# Mutational analysis of a minibinder against a Shewanella GNAT family acetyltransferase

Target sequence (possibly one domain of the acetyltransferase): MVTIRAYQQSDADAVYQLFYDTVHTINCRDYSQAQLQAWAPEIADKRRWQQRLLCNQPLLAYANEQILGYADLQPDGLIDQFFCHHAHQQQGVGSALMQALLIKAQQLQLQRMYAHVSITAKPFFERWHFQTIRMQQVTIRDQQLTNYLMEKSLVYLY

Starting binder, 71 residues: ERDIEGMSRRERRRFRRRVVRPLMRRKLELRRRARAHRARGEEPPEEVEDEYYAVAPRLRAYVEALAAAAQ

Backbone model:
Amino acid sequence: MVTIRAYQQSDADAVYQLFYDTVHTINCRDYSQAQLQAWAPEIADKRRWQQRLLCNQPLLAYANEQILGYADLQPDGLIDQFFCHHAHQQQGVGSALMQALLIKAQQLQLQRMYAHVSITAKPFFERWHFQTIRMQQVTIRDQQLTNYLMEKSLVYLY
Amino acid sequence: ERDIEGMSRRERRRFRRRVVRPLMRRKLELRRRARAHRARGEEPPEEVEDEYYAVAPRLRAYVEALAAAAQ
Repeated sequence: MVTIRAYQQSDADAVYQLFYDTVHTINCRDYSQAQLQAWAPEIADKRRWQQRLLCNQPLLAYANEQILGYADLQPDGLIDQFFCHHAHQQQGVGSALMQALLIKAQQLQLQRMYAHVSITAKPFFERWHFQTIRMQQVTIRDQQLTNYLMEKSLVYLY
Repeated sequence: ERDIEGMSRRERRRFRRRVVRPLMRRKLELRRRARAHRARGEEPPEEVEDEYYAVAPRLRAYVEALAAAAQ
């Protein structure tokens, strides 16, 4: 059973490892080794990573004391990061995180959610009714990576 | 921080326009500047990162308080 909880500062190393492993294991289908290394370097700036997570305040999906994924929702509707460990695909980790973000979006009364979605993650966001606004190139260090600006309009009952 | 809880609906709309929206624009601008530096292979100036980490928590607190007050 997947449980959702808030990020705590002590989670930072485990969350980085999940980010790194996911990028290098899952995203290798659509990105080169040079692109993956630029996106998720082996040696991380630990202080900046901790600051990013503290600022983003992601939700963690976990089971049996293992973190299986994480995702955040910013006050303007941005999902900055959304990562699920591929080894646990059949446990509904991505769906549990997305459902939790939708509840948070409703609590914040957001009119939309949007994300800069990797090639690999695009089908997942489409299943959750995000629409592609445009394809774009992002420079990370010395590499150009393709991603998609995707957006979901939110409707609330009156 | 502020007494957002005691605001009327009209006061909250004004607060969003005059305080929250400019703060959100500033957060997004700081993020854009940081990304531009990284696109050139540079680290962003410490001032950009310092301001971002000051602005982002304030923005989140205001948005959450306004959402709570509106329900």

The target site comprised a helical stretch bearing Arg48, Gln51, Arg52 and Cys55, a loop around Gln74, Pro75 and Asp76, and a helix bearing Lys104 and Leu108, with neighboring strands and loops. The binder faced it with two helices and their connecting loop. All structures and binding outcomes reported here were computed rather than measured. Each mutant was made from, and compared with, the best design up to that point, termed the template.

## 1. Glu49Ala/Val63Glu

The binder was modified by Glu49Ala/Val63Glu, and its predicted affinity fell sharply. Both positions lay in helix 2, where Glu49 had grazed target Arg48 and Val63 had packed against target Pro75. The mutant could not be placed reliably. A carboxylate beside the nonpolar proline ring may have been costly, although neither mutation was tested alone.

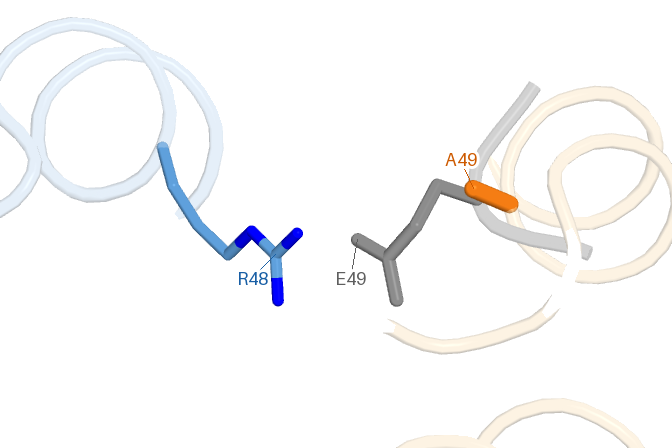
Glu49Ala near target Arg48, with the mutant overlaid on the template's pose (in close-ups, old side chains are gray, new ones orange and target residues blue). Only one of the repeated predictions is pictured each time, with dashes for its possible hydrogen bonds; the text counts only contacts that most of the models share.

## 2. Arg35Tyr

Arg35Tyr had little effect on predicted binding. Both side chains at this helix 1 position only brushed target His116, suggesting a peripheral role. Elsewhere, binder Glu49 gained packing on target Arg48, while binder Arg38 and Glu43 moved out of contact with it and binder Lys27 lost its hydrogen bond to target Gln74. The template was kept.

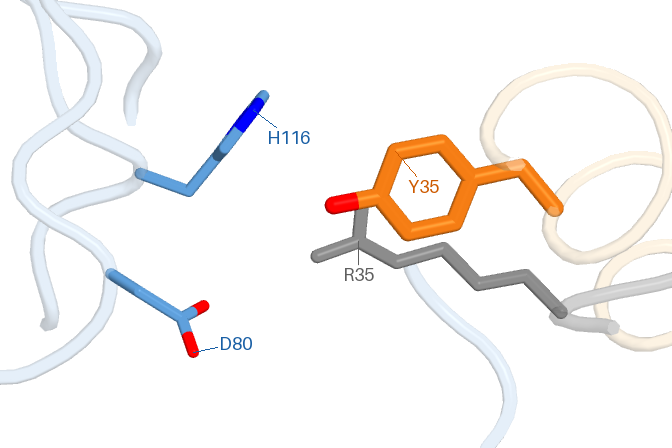
Arg35Tyr with target Asp80 and His116.

## 3. Ala39Gln/Leu59Tyr

Predicted affinity following Ala39Gln/Leu59Tyr was essentially unchanged. In helix 1, Ala39 had barely reached target Thr139, whereas Gln39 packed on target Val138 and formed hydrogen bonds with target Gln137 and Thr139. In helix 2, Tyr59 rested on target Pro75 as leucine had. Binder Glu46 also gained a salt bridge to target Arg47, but lost contacts with target Gln74 and Asp76 may have offset the gains. Neither mutation was retained.

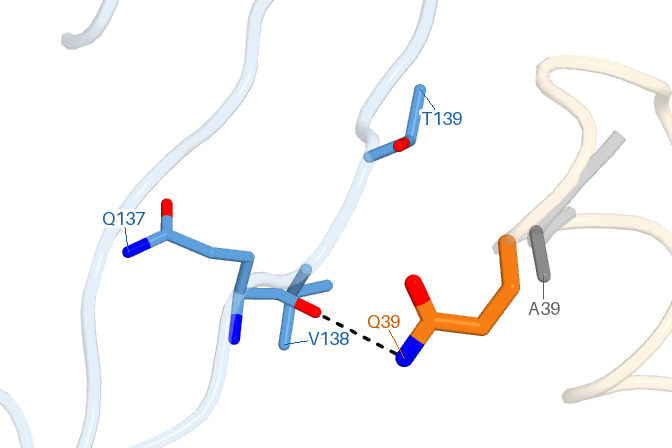
Ala39Gln with target Gln137, Val138 and Thr139, the template overlaid on the mutant's pose.

## 4. Ala67Gln

With Ala67Gln introduced, computed affinity dropped. Ala67, near the end of helix 2, had packed against target Leu108, and the mutant had no dependable pose. This single mutation suggested that a longer, polar side chain fitted poorly where a methyl group had met the leucine.

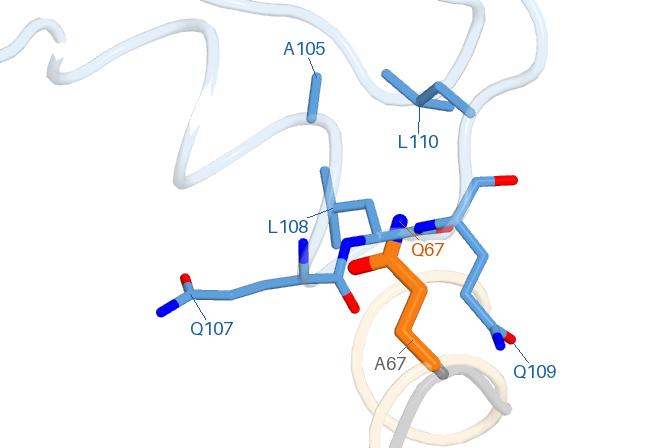
Ala67Gln with target Ala105 and Gln107 through Leu110, the mutant overlaid on the template's pose.

## 5. Lys27Glu/Glu49Lys

Lys27Glu/Glu49Lys weakened predicted binding, and the binding mode became uncertain. Lys27 in helix 1 had hydrogen-bonded to target Gln74, while Glu49 had lightly touched target Arg48. Glutamate at 27 could not donate that hydrogen bond, but the effects of the two charge reversals could not be separated.

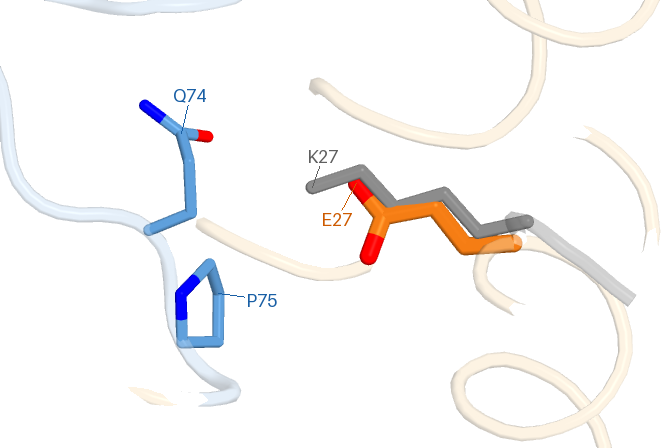
Lys27Glu with target Gln74 and Pro75.

## 6. Arg38Thr/Glu64Leu

Modelled affinity after Arg38Thr/Glu64Leu was lower. Arg38 in helix 1 had sat near the like charge of target Arg48, and Glu64 in helix 2 had skimmed target Leu108. Removing a repulsion and offering a hydrophobic partner might both seem helpful, yet no convincing complex emerged. The earlier contacts did not explain the loss.

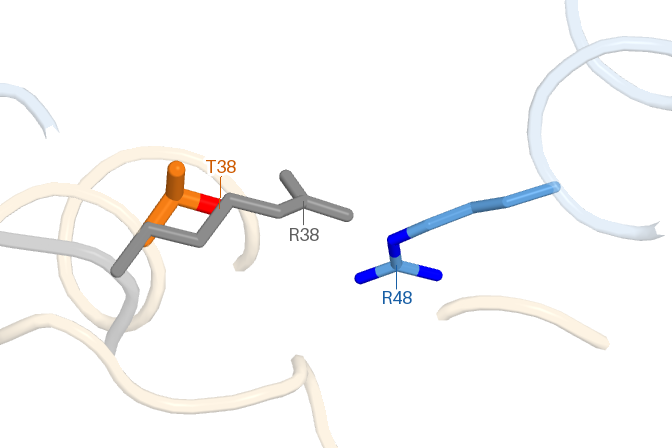
Arg38Thr with target Arg48.

## 7. Arg16Lys

The binder received Arg16Lys, and its predicted affinity held steady. Arg16 in helix 1 had made marginal contact with target Gln109, and lysine made no persistent contact. The charge was conserved at a position that apparently contributed little, and the template stayed in place.

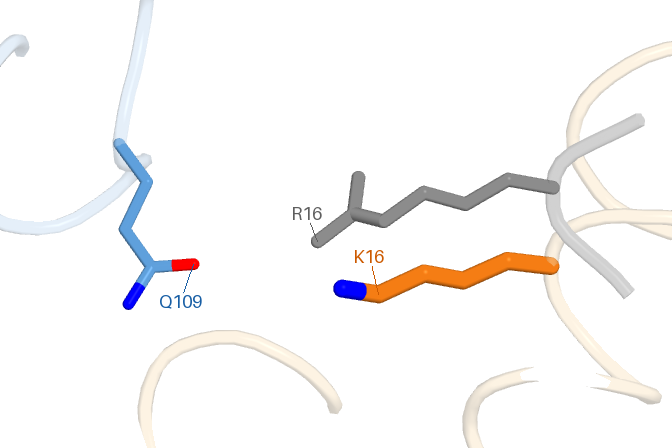
Arg16Lys with target Gln109.

## 8. Pro44Tyr/Tyr53Asn

Pro44Tyr/Tyr53Asn greatly weakened computed binding and left the pose unresolved. Pro44 in the binder's loop had scarcely touched target Arg48, whereas Tyr53 in helix 2 had packed against target Gln51 and Cys55. Asparagine probably could not replace that broad aromatic surface, though removing the proline may also have loosened the loop.

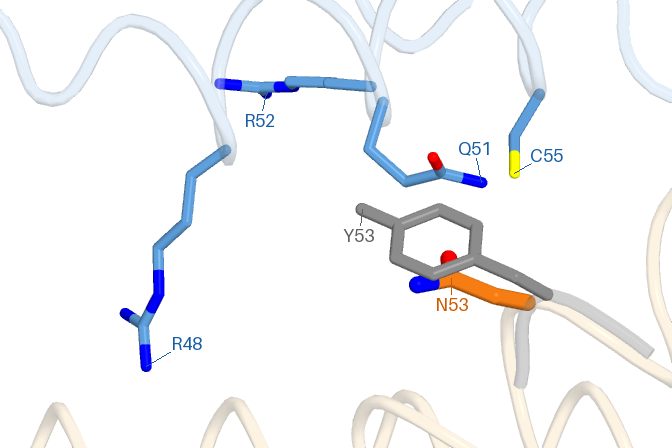
Tyr53Asn with target Arg48, Gln51, Arg52 and Cys55.

## 9. Arg31Phe/Ala67Leu

Predicted affinity following Arg31Phe/Ala67Leu was much lower. Arg31 in helix 1 had lain against target Leu78, and Ala67 against target Leu108. Although both replacements were hydrophobic and faced leucines, no reliable arrangement was found. Crowding at 67 would agree with the glutamine result, but Phe31 may have shared responsibility.

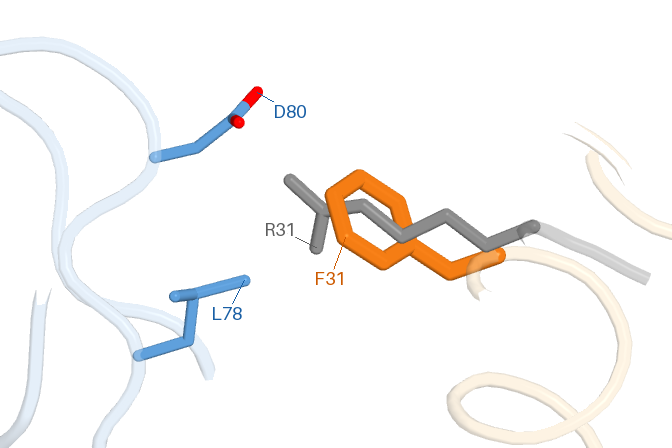
Arg31Phe with target Leu78 and Asp80.

## 10. Glu43Arg/Ala70Leu

On introducing Glu43Arg/Ala70Leu, expected affinity declined, and the mutant lacked a well-defined pose. Glu43 in the binder's loop had formed a salt bridge with target Arg48, while Ala70 in helix 2 had only grazed target Gln109. Exchanging an attraction for a potential repulsion was the likelier cause, although it was not isolated.

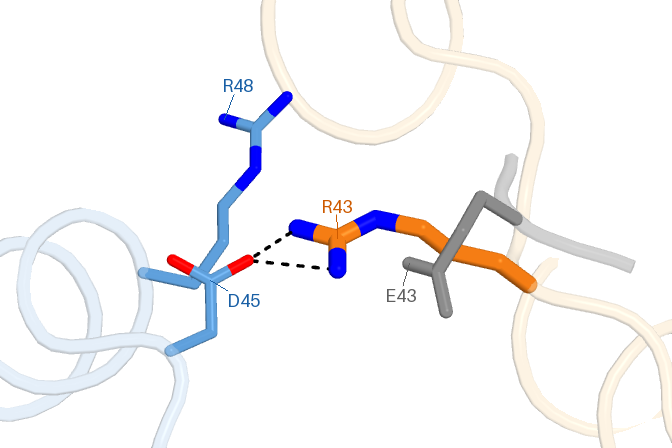
Glu43Arg with target Asp45 and Arg48.

## 11. Ala39Tyr/Tyr52Trp

Ala39Tyr/Tyr52Trp severely impaired predicted binding. Ala39 had been in slight contact with target Thr139, and Tyr52 in helix 2 had packed on target Cys55. The models did not settle on a complex. Either enlarged side chain may have been hard to accommodate, even though glutamine had been tolerated at 39.

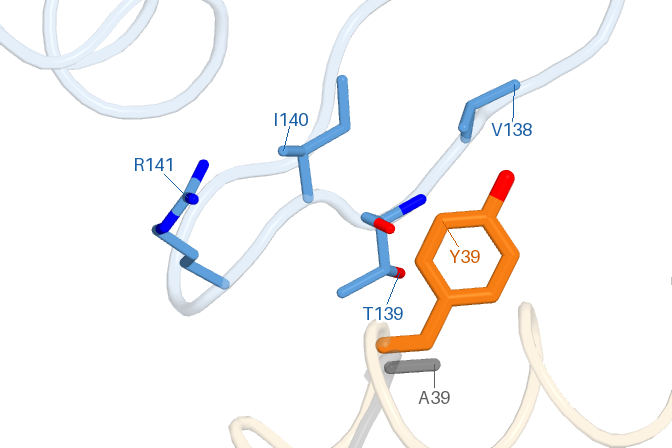
Ala39Tyr with target Val138 through Arg141, the mutant overlaid on the template's pose.

## 12. Ala34Met/Ala39Ser

Computed affinity after Ala34Met/Ala39Ser was higher. Both mutations lay in helix 1. Position 34 made no lasting target contact as alanine or methionine, and Ser39 touched target Thr139 as lightly as alanine had. The contacts therefore did not account for the gain. This mutant became the template.

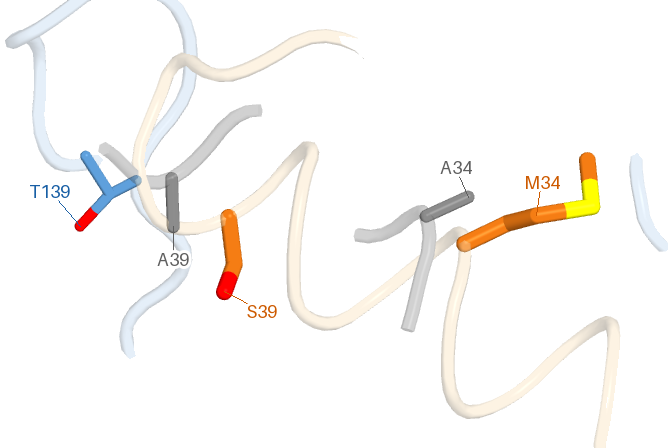
Ala39Ser and Ala34Met with target Thr139.

## 13. Lys27Phe/Glu43Asp

The template was altered by Lys27Phe/Glu43Asp, and its predicted affinity rose substantially. Phe27 gave up lysine's hydrogen bond to target Gln74 and packed on target Pro75, a favorable pairing of aromatic and proline rings. The shorter Asp43 preserved the salt bridge to target Arg48 and also packed against it. Binder Glu64 gained packing on target Leu108, while binder Val63 lost its contact with Pro75. Either mutation could have driven the improvement, and both were carried forward.

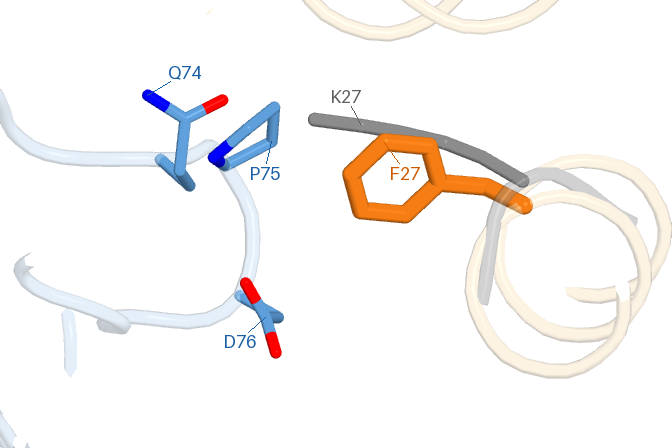
Lys27Phe with target Gln74, Pro75 and Asp76.

## 14. Leu59Arg/Gln71Met

Leu59Arg/Gln71Met strongly reduced predicted binding, with no trustworthy pose remaining. Leu59 had packed on target Pro75, whereas the terminal Gln71 had merely brushed target Gln107 and Gln109. Since tyrosine had been tolerated at 59, arginine's charge may have been the difficulty, though an effect of Met71 was not excluded.

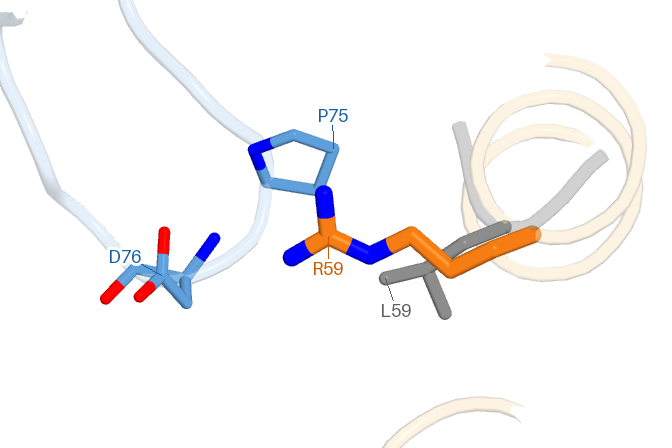
Leu59Arg with target Pro75 and Asp76.

## 15. Glu49Arg

Modelled affinity following Glu49Arg was higher. In the current template, Glu49 had both packed on target Arg48 and formed a salt bridge with it. Arg49 retained the packing but brought like charges together, so simple electrostatics did not explain the gain. Arginine side chains can stack, and binder Asp43 might have eased the repulsion, but these were only possibilities. Arg49 joined the template.

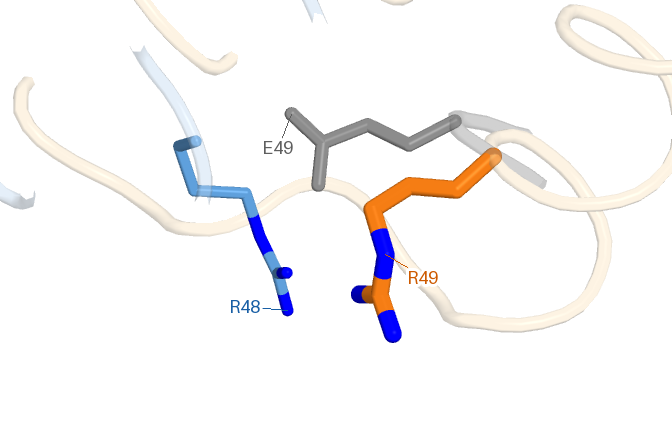
Glu49Arg with target Arg48.

## 16. Met24Tyr/Arg35Gly

With Met24Tyr/Arg35Gly in helix 1, predicted affinity fell steeply. Met24 had packed on target Pro75 and Asp76, but Tyr24 kept only the latter. Gly35 lost arginine's faint contacts with target Leu78, Asp80 and His116. Binder Phe27 gained packing on target Asp76, and binder Ser39 exchanged its backbone hydrogen bond with target Arg141 for one with Thr139. Poorer coverage of the proline, destabilization of the helix by glycine, or both could have been responsible.

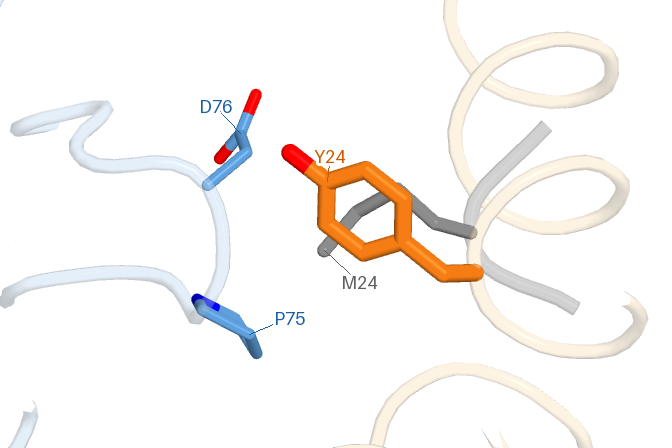
Met24Tyr with target Pro75 and Asp76.

## 17. Arg60Thr/Ala67Trp

Arg60Thr/Ala67Trp markedly weakened computed binding. Arg60 in helix 2 had hydrogen-bonded to target Gln74 and the backbone of target Cys55, Asn56 and Leu73, and had packed on target Gln57. The short Thr60 lost this network and just reached target Pro75. Trp67 packed on target Gln106 and Gln107 instead of Leu108, and binder Arg49 left target Arg48. Both mutations plausibly contributed.

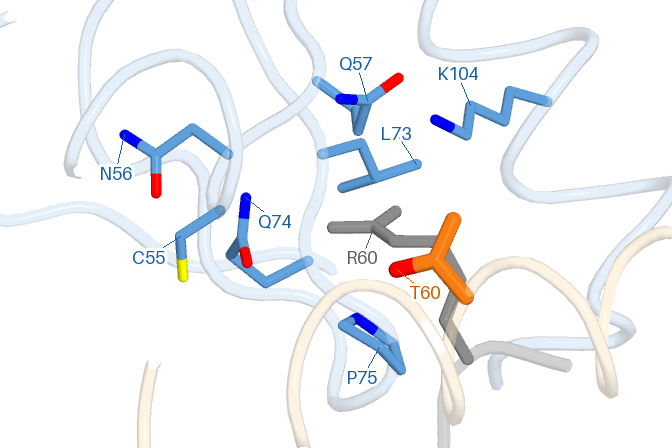
Arg60Thr with target Cys55 through Gln57, Leu73 through Pro75, and Lys104.

## 18. Tyr53His/Arg60Lys

Predicted affinity after Tyr53His/Arg60Lys was lower. His53 preserved tyrosine's packing on target Gln51 and Cys55. Lys60 retained hydrogen bonds to target Cys55 and Gln74 and packed on target Pro75, but lost those to target Asn56 and Leu73. The contacts of binder Arg49 and Glu64 also disappeared. A single amino group probably could not span as many acceptors as arginine's guanidinium, although His53 may have played a part.

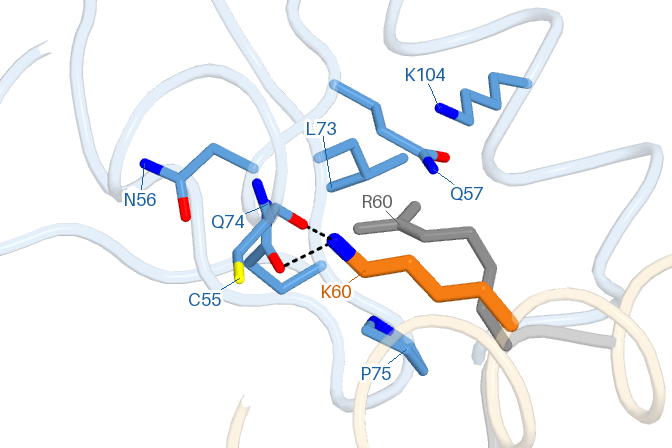
Arg60Lys with target Cys55 through Gln57, Leu73 through Pro75, and Lys104.

## Final design and target preferences

The best design was mutant 15, carrying Lys27Phe/Ala34Met/Ala39Ser/Glu43Asp/Glu49Arg. It had a confidently modelled interface and was predicted to bind far better than the starting binder.

Final sequence: ERDIEGMSRRERRRFRRRVVRPLMRRFLELRRRMRAHRSRGEDPPEEVRDEYYAVAPRLRAYVEALAAAAQ

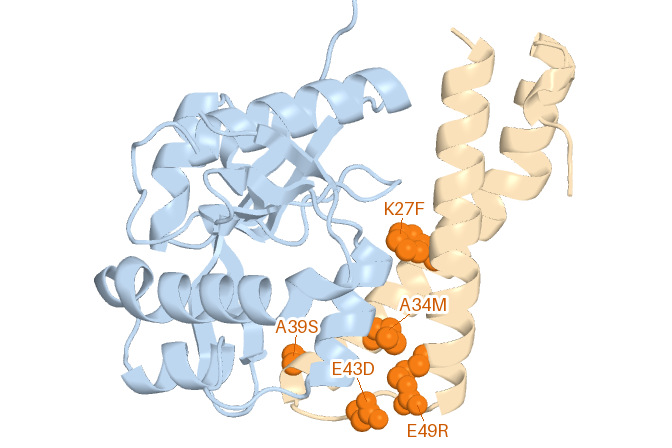
The final complex, with the target in pale blue, the binder in pale orange and side chains differing from the start as orange spheres.

The predictions favored nonpolar packing around target Pro75, supplied by binder Met24, Phe27 and Leu59, with tyrosine tolerated at 59. They also favored arginine at binder position 60, donating several hydrogen bonds despite the nearby target Lys104. Binder Tyr52 and Tyr53 provided aromatic cover for target Cys55. Binder Arg31 packed on target Leu78, formed a salt bridge with target Asp76 and hydrogen-bonded to target Tyr114.

Beside target Arg48, the preferred combination was an acidic residue at binder position 43 and arginine at 49. Target Leu108 was best met by a small alanine at binder position 67, accompanied by Glu64. Binder Met34 and Ser39 were favored as a pair, for reasons that remained unclear.

The predictions argued against enlarging binder position 67, shortening Arg60 or Tyr53, placing positive charge at 43, and introducing charge at 59 or 63 near the target's proline. Except for Ala67Gln, these cautions rested on double mutants and were correspondingly tentative.